Biochemist: What surface does this nanobody cover on its target, an archaeal cupin type-2 domain-containing protein? Both chains are numbered sequentially, with no antibody numbering scheme.

Target: MLGMIVKHLSEVVPERDGDFTRWYLSRADRGHSLAVRYVELTGIVPPHTHDVEETIFYIEGKGLARVGGKEVRVKPGTMVVVPPGTVHSSIREGLEPLRYLAIFVGSPDL

Starting nanobody: EVQLVESGGGLVQPGRSLTLSCAASGFTFDPLFEGWYRQAPGKQRELVAAIYKDVTSYIDSVRGRFTISRDNAKNSIYLQMNSLRPEDTALYYCARNEYDENTGKDYYYWGQGTQVTVSS

The two are predicted to dock like this:
């Protein structure tokens, strides 16, 4: 049985990759089913895929989400589901960083 | 069918500049992503700069030194590389993602790469 996981963003050292900063809150390993990341985006996440489903919940800012051939504007409270193997990307618009939770069923790094 | 042709690489001394160009030819759709990647010997390919519409993005090691731009009329992107350093030595590839309305699928296109070598 896996134990409780408790993390506050201030306790996590973020991984920066240019305009894309990730806080790894949970990893899908050692029996946990979900990977959860908090993301701060000030630019573009390049189109990419992974073999697990991703749910994105936007918390702050505005931007564009592209999933397959569909493009939608996103704002705080928007939820987007990315099916496994689907090309997707995110773009920040406006002056504020786009901030969201990215939740994966499984590990996107496997 | 779509071809990406890079040019502008070469051997330069540290502190110098180069401009890389990438022209898309063939039957194209409007790009949904264009970017420059680089791969140094023994390392993984990494994104360097990206552009979509008027939004740009850079990795930290090149921010302030490199500038990506797009010329829609020429269907081309550019990478202006200033203040080059030995660690910028790599094979530089352009990349382009399109959604093909006829097939309903995304396609990724990569150039063959252009070598940039920064050495005294």
């Amino acid at each position: 049985m896996l134990g409780m996981i408790v993390k506050h963003l201030s306790e996590v050292v973020p991984e920066r990759d240019g305009d894309f900063t990730r806080w790894y809150l949970s990893r899908a390993d050692r029996g946990h089913s979900l990977a959860v990341r908090y993301v701060e985006l000030t630019g573009i996440v390049p189109p990419h895929t992974h073999d697990v489903e991703e749910t994105i919940f936007y918390i702050e800012g505005k931007g564009l989400a592209r999933v397959g051939g569909k493009e939608v504007r996103v704002k705080p409270g928007t939820m987007v589901v990315v099916p496994p193997g689907t090309v997707h990307s995110s773009i920040r618009e406006g002056l504020e960083p786009l901030r969201y939770l990215a939740i994966f069923v499984g590990s996107p790094d496997l | 069918e779509v071809q990406l042709v890079e040019s502008g690489g070469g051997l330069v001394q540290p502190g110098r500049s180069l401009t890389l160009s990438c022209a898309a030819s063939g039957f194209t759709f409007d790009p949904l992503f264009e970017g420059w990647y680089r791969q140094a010997p023994g390392k993984q390919r990494e994104l360097v700069a990206a552009i979509y519409k008027d939004v740009t993005s850079y990795i930290d090691s090149v921010r302030g030194r490199f500038t990506i731009s797009r010329d829609n009329a020429k269907n081309s992107i550019y990478l202006q590389m200033n203040s080059l350093r030995p660690e910028d030595t790599a094979l530089y590839y352009c990349a382009r993602n399109e959604y093909d309305e006829n097939t309903g699928k995304d396609y990724y296109y990569w150039g063959q790469g252009t070598q940039v070598t920064v050495s005294s």

Structural biologist: It covers strands and adjoining loops, where the target's I44, P46, P47, V87 and I91 form a hydrophobic patch bordered by charged D19, R66 and E71. All structures and outcomes here come from computation rather than experiment.

Biochemist: How would you characterise the impact of the binder swaps A50I+Y52K on the bound state?

Structural biologist: It is predicted to be greatly destabilised. In CDR2, A50 grazes target I44, while Y52 rests against target I44 and I91 and hydrogen-bonds to E71. The variant has no reliable pose. Crowding at 50 or positive charge at 52 could be responsible.

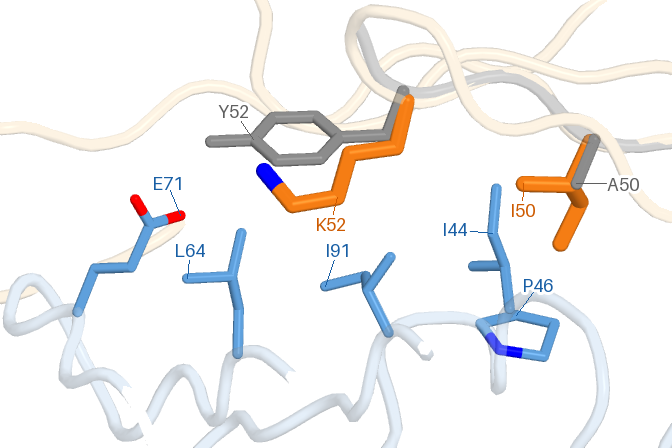
A50I+Y52K laid onto the earlier pose, with old side chains gray, new ones orange, and target residues, including I44, E71 and I91, blue. Only one of the repeated predictions is pictured each time, with dashes for its possible hydrogen bonds; the text goes by what most predictions agree on, which may be fewer bonds.

Biochemist: Imagine the starting binder with only S57Y. How would its affinity compare?

Structural biologist: Predicted affinity is far lower. Binder S57 nestles against target G43 and I44, hydrogen-bonding to D19 and the I44 backbone. Tyrosine probably cannot fit there, and no convincing pose emerges.

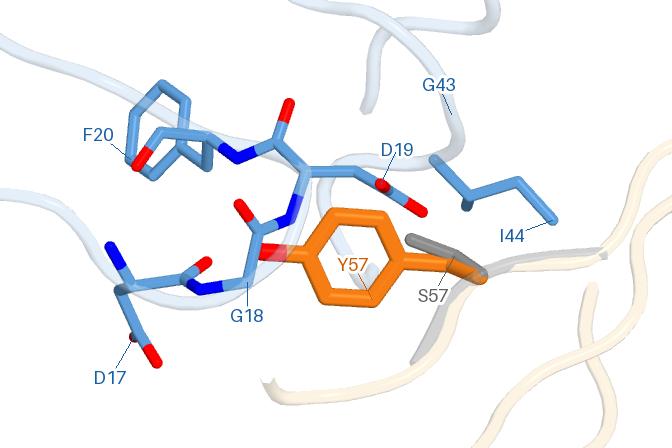
S57Y laid onto the earlier pose, beside target D19, G43 and I44.

Biochemist: How is binding affected by V55W?

Structural biologist: Very negatively, in the model. Binder V55 lies against target G43 and I44, and with tryptophan the placement becomes uncertain. The large ring may crowd that loop.

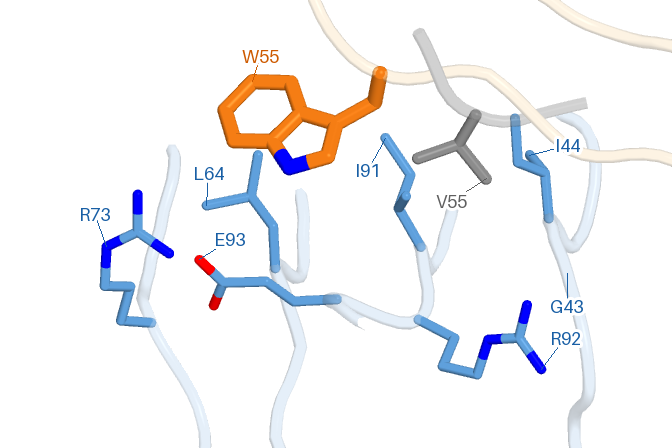
V55W with target G43, I44 and I91.

Biochemist: Does the Y108F variant lose affinity?

Structural biologist: No, it gains predicted affinity and becomes the best design so far. Either ring at this CDR3 position contacts target P47 and V87. Removing the hydroxyl plausibly suits those nonpolar neighbours.

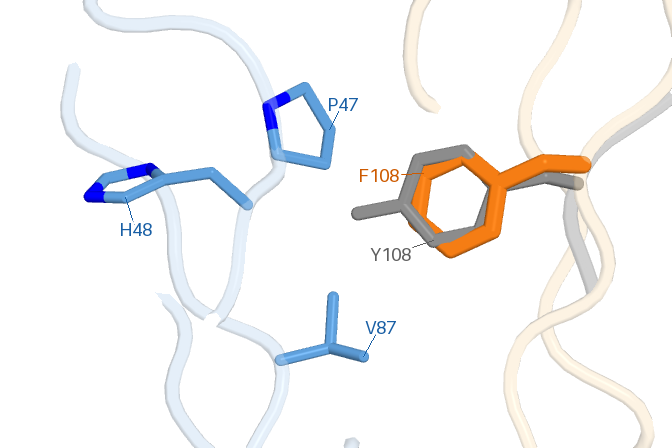
Y108F with target P47, H48 and V87.

Biochemist: Tell me whether adding Y99E leaves binding better or worse.

Structural biologist: Far worse, by prediction. Y99 in CDR3 lies over target G68 and G69, whereas glutamate gives no dependable pose. Glycines expose the backbone, which probably suits a flat ring better than a carboxylate.

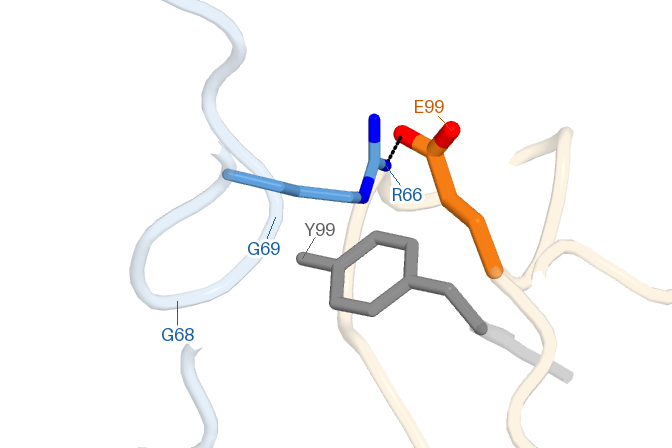
Y99E with target R66, G68 and G69.

Biochemist: What does L32H do to the bound state?

Structural biologist: The model has it stabilised, so L32H joins Y108F in the best design so far. L32 in CDR1 leans on target R66, while histidine makes no lasting contact. Binder Y52 now meets R66, and binder V55 loses target G43. Freeing the arginine for Y52 may be the benefit.

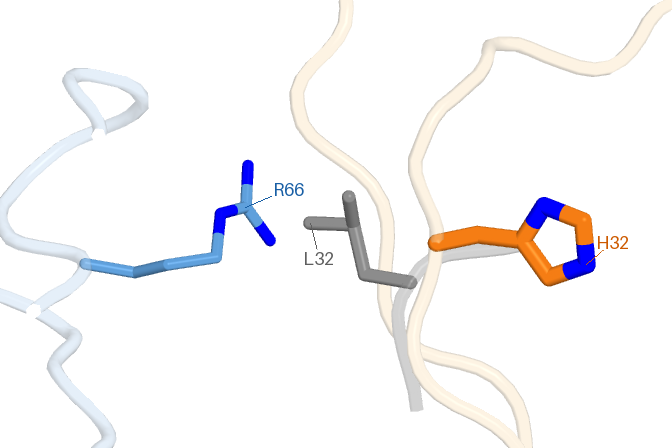
L32H with target R66.

Biochemist: Suppose that design also carries N97E+Y99W. How does its affinity compare?

Structural biologist: It is expected to be lower. Binder residue 97 touches target P47 either way. W99 gives up target G68, keeps G69, and adds R66, K70 and a hydrogen bond to the G69 backbone. A charge beside the proline may outweigh those additions, but this round cannot separate the swaps.

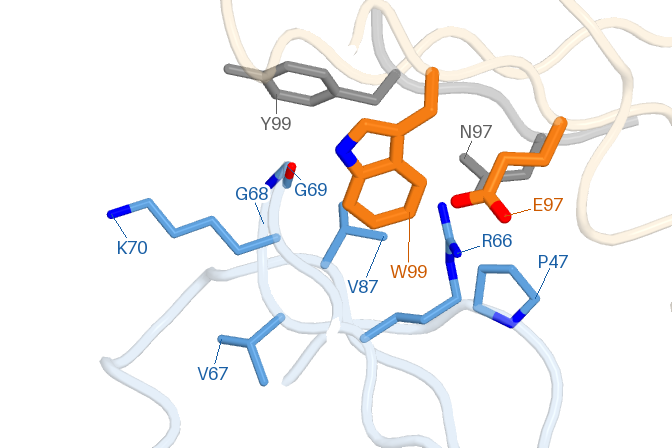
N97E+Y99W with target P47, R66, G69 and K70.

Biochemist: How does binding respond to V55K+D106A?

Structural biologist: The predicted effect is strongly negative. Binder V55 sits against target I44 and I91, and binder D106 against target V87, but the variant cannot be placed with confidence. Lysine among hydrophobic residues could be costly, as could trimming 106.

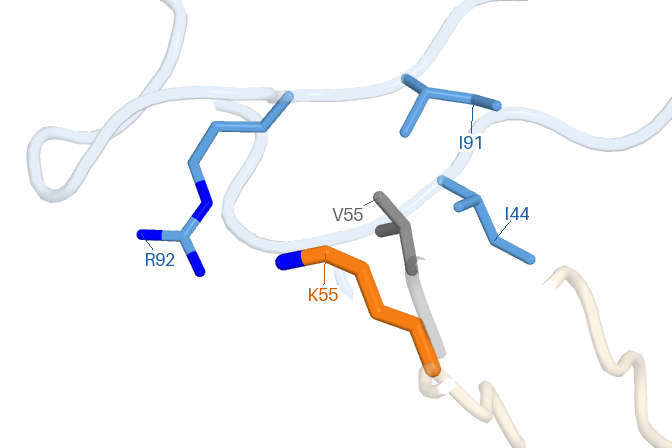
V55K with target I44, I91 and R92.

Biochemist: Is affinity lost with D30G+Y99W?

Structural biologist: No, computed affinity is about the same, and the pair is not kept. Binder position 30 has no stable contact either way, and W99 trades target G68 for R66 while retaining G69. Tryptophan seems tolerable, which casts suspicion on N97E in the earlier pair without proving it.

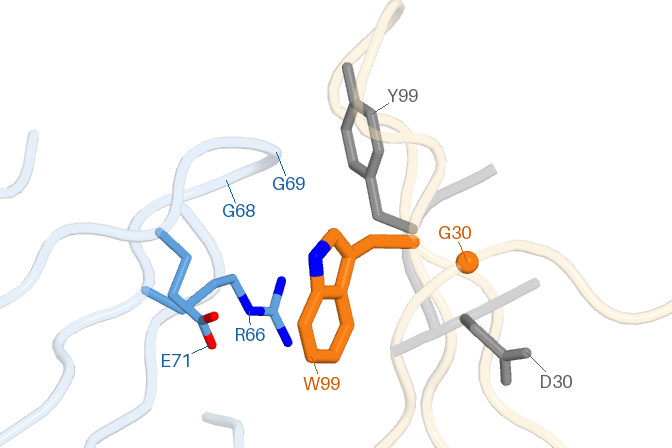
D30G+Y99W with target R66, G68 and G69.

Biochemist: Is binding better or worse with D106T?

Structural biologist: Worse, as modelled. Both side chains at this CDR3 position touch target V87, so the contacts do not explain it. Aspartate forms a salt bridge with target R66 in the starting design, and its charge may still help from farther away.

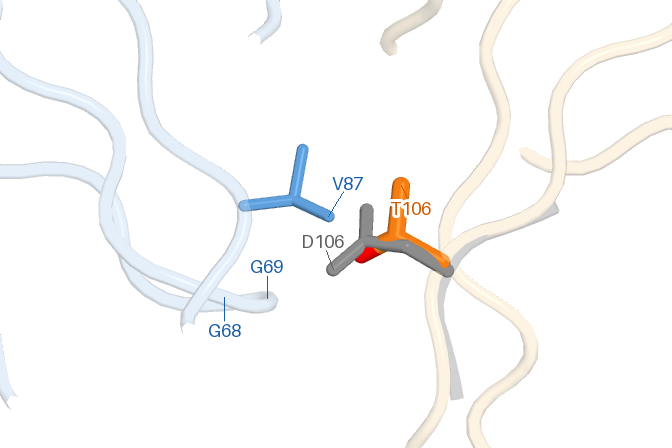
D106T with target G68, G69 and V87.

Biochemist: How would you describe the effect of F33L on the bound state?

Structural biologist: It is destabilised in the prediction. F33 in CDR1 spans target I44, P46 and P47, but leucine misses P46. Binder Y52 also loses its hydrogen bond to target R66, and binder K53 its salt bridge to target E71. A ring may seat this region better.

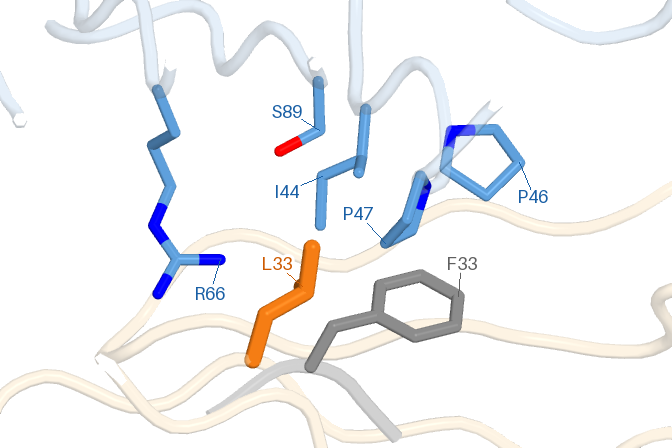
F33L with target I44, P46 and P47.

Biochemist: Picture S57Y again, now on the best design so far. How would affinity compare?

Structural biologist: It is again predicted to be far lower. The binder shifts, and residue 57 leaves target D19, G43 and I44 for L64 and I91. The backbone of binder Y58 also loses its hydrogen bond to D19. That fits a site too tight for tyrosine.

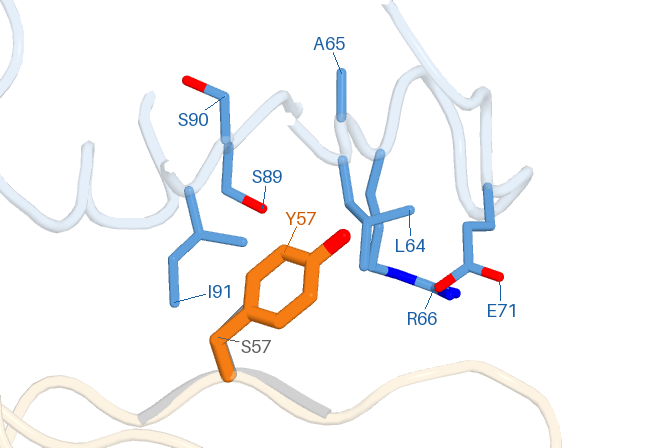
S57Y with the old binder laid onto the new pose, near target L64 and I91.

Biochemist: How is binding affected by Y52W+N97D?

Structural biologist: Very negatively, according to the prediction. Binder Y52 hydrogen-bonds to target R66 and E71. Tryptophan loses both bonds, though it touches those residues along with L64, A65 and I91. Binder residue 97 stays on target P47, but the pose moves, taking binder F33 and L47 off target P46. Either bulk at 52 or charge at 97 could be the cause.

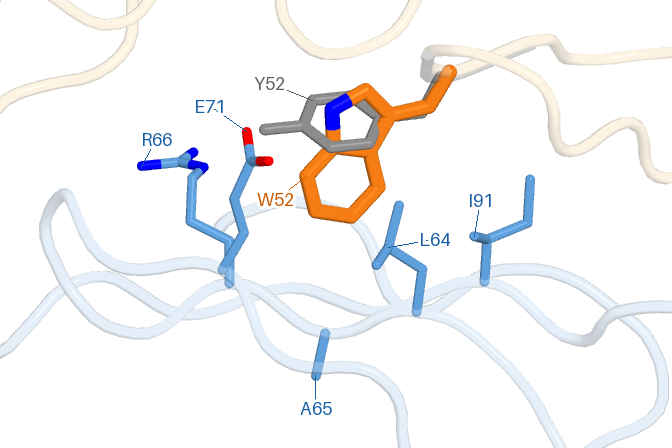
Y52W with the old binder laid onto the new pose, near target L64, R66, E71 and I91.

Biochemist: Does I51V cost any affinity?

Structural biologist: No, modelled affinity is preserved, though the swap is not carried forward. Both CDR2 side chains only brush target I44. The hydrogen bond from binder Y52 to target R66 disappears at no evident cost.

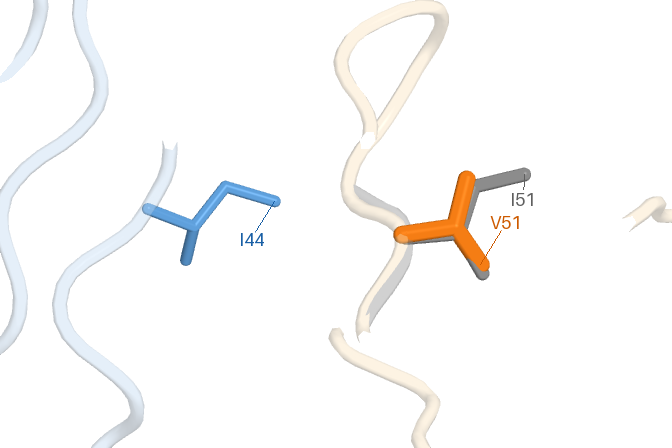
I51V with target I44.

Biochemist: Tell me whether Y52A binds better or worse than the best design so far.

Structural biologist: Neither; predicted binding is about equal, so tyrosine stays. Alanine gives up the hydrogen bonds to target R66 and E71 and scarcely reaches I44 and I91. Neighbours may compensate, since binder H32 picks up target R66, and binder K53 picks up target L64 and I91.

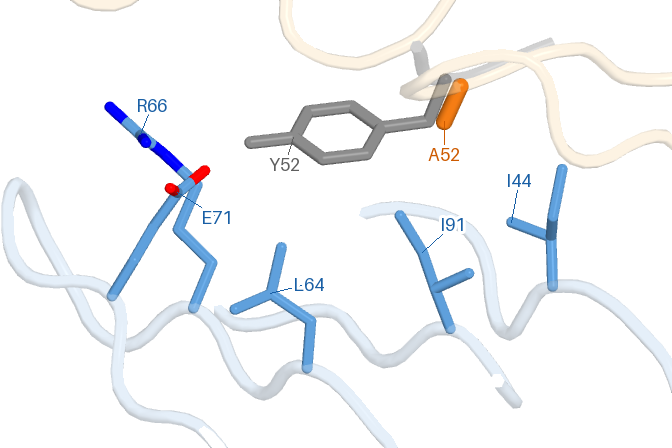
Y52A with target I44, R66, E71 and I91.

Biochemist: What is the impact of Y52D on the bound state?

Structural biologist: Its computed stability is essentially unaltered, and tyrosine again stays. Aspartate replaces the tyrosine's hydrogen bonds with a salt bridge to target R66 and lies against I44 and I91. Binder H32 also engages R66, while binder S57 loses target G43. The exchange appears to be even.

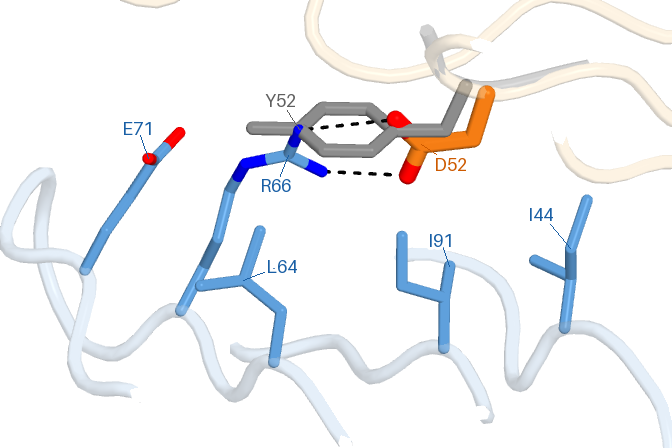
Y52D with target I44, R66, E71 and I91.

Biochemist: Imagine a version differing only by I59R. Where would its affinity stand?

Structural biologist: Expected affinity is comparable, and the swap is not kept. Either CDR2 side chain only skims target G18. Binder D60 gains contact with that glycine, to little apparent effect.

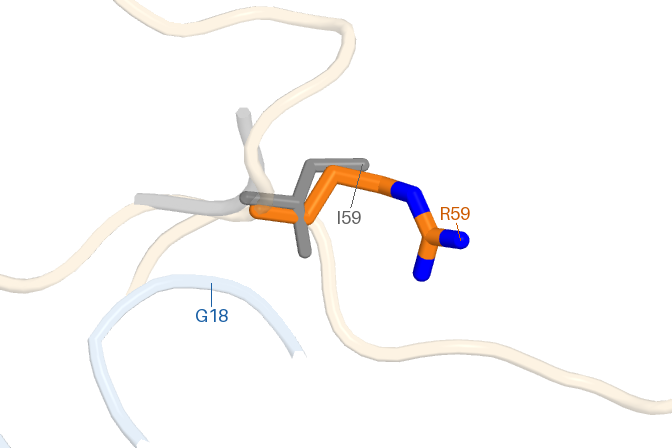
I59R with target G18.

Biochemist: How does F33H+T56E affect binding?

Structural biologist: Positively, in the prediction, and both swaps are kept. Where binder F33 covers target I44, P46 and P47, histidine meets P47, S89 and I91 and hydrogen-bonds to S89. Binder residue 56 remains at the fringe of target D19, G43 and I44. The new hydrogen bond is a plausible reason, but neither swap is tested alone.

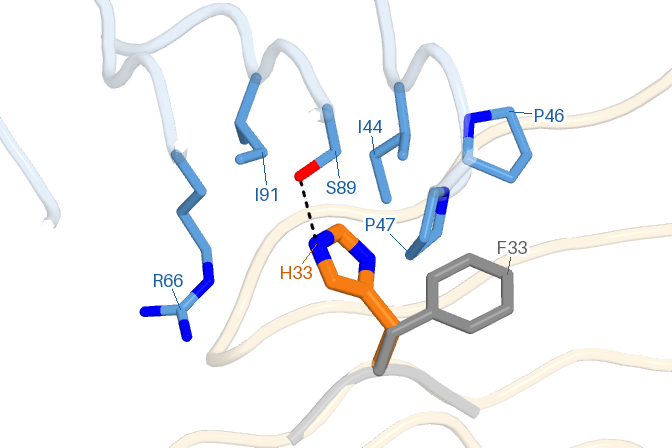
F33H with target I44, P47, S89 and I91.

Biochemist: Which design ranks highest overall?

Structural biologist: The one carrying L32H+F33H+T56E+Y108F. It has a confidently modelled interface and is predicted to bind far better than the start.

Its sequence: EVQLVESGGGLVQPGRSLTLSCAASGFTFDPHHEGWYRQAPGKQRELVAAIYKDVESYIDSVRGRFTISRDNAKNSIYLQMNSLRPEDTALYYCARNEYDENTGKDYFYWGQGTQVTVSS

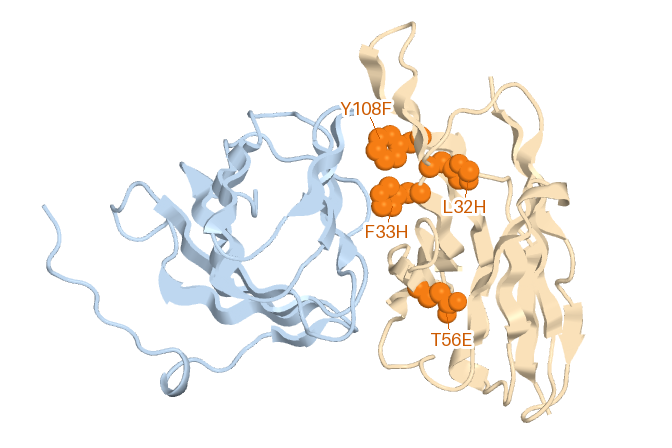
The whole final complex, with the target pale blue, the binder pale orange and side chains that differ from the start as orange spheres.

Biochemist: So what does this target want from a binder?

Structural biologist: The predictions favour rings at three binder positions: phenylalanine at 108 against target P47 and V87, an aromatic at 99 over target G69, and histidine at 33 reaching target S89, at least alongside binder E56. They favour small, hydrogen-bonding serine at 57 between target D19 and I44, compact valine at 55, aspartate over threonine at 106, and histidine over leucine at 32. Binder K53, D60 and R63 make salt bridges to target E71, R16 and D19 respectively, though no swap tests them.

Binder positions 51 and 59 tolerate the swaps tried, and 52 accepts alanine or aspartate despite the tyrosine's contacts. The predictions argue against bulky rings at 55 or 57, glutamate at 99 and leucine at 33. Acids at 97, isoleucine at 50, lysine at 52 or 55, tryptophan at 52 and alanine at 106 are also suspect, but only on the evidence of paired swaps.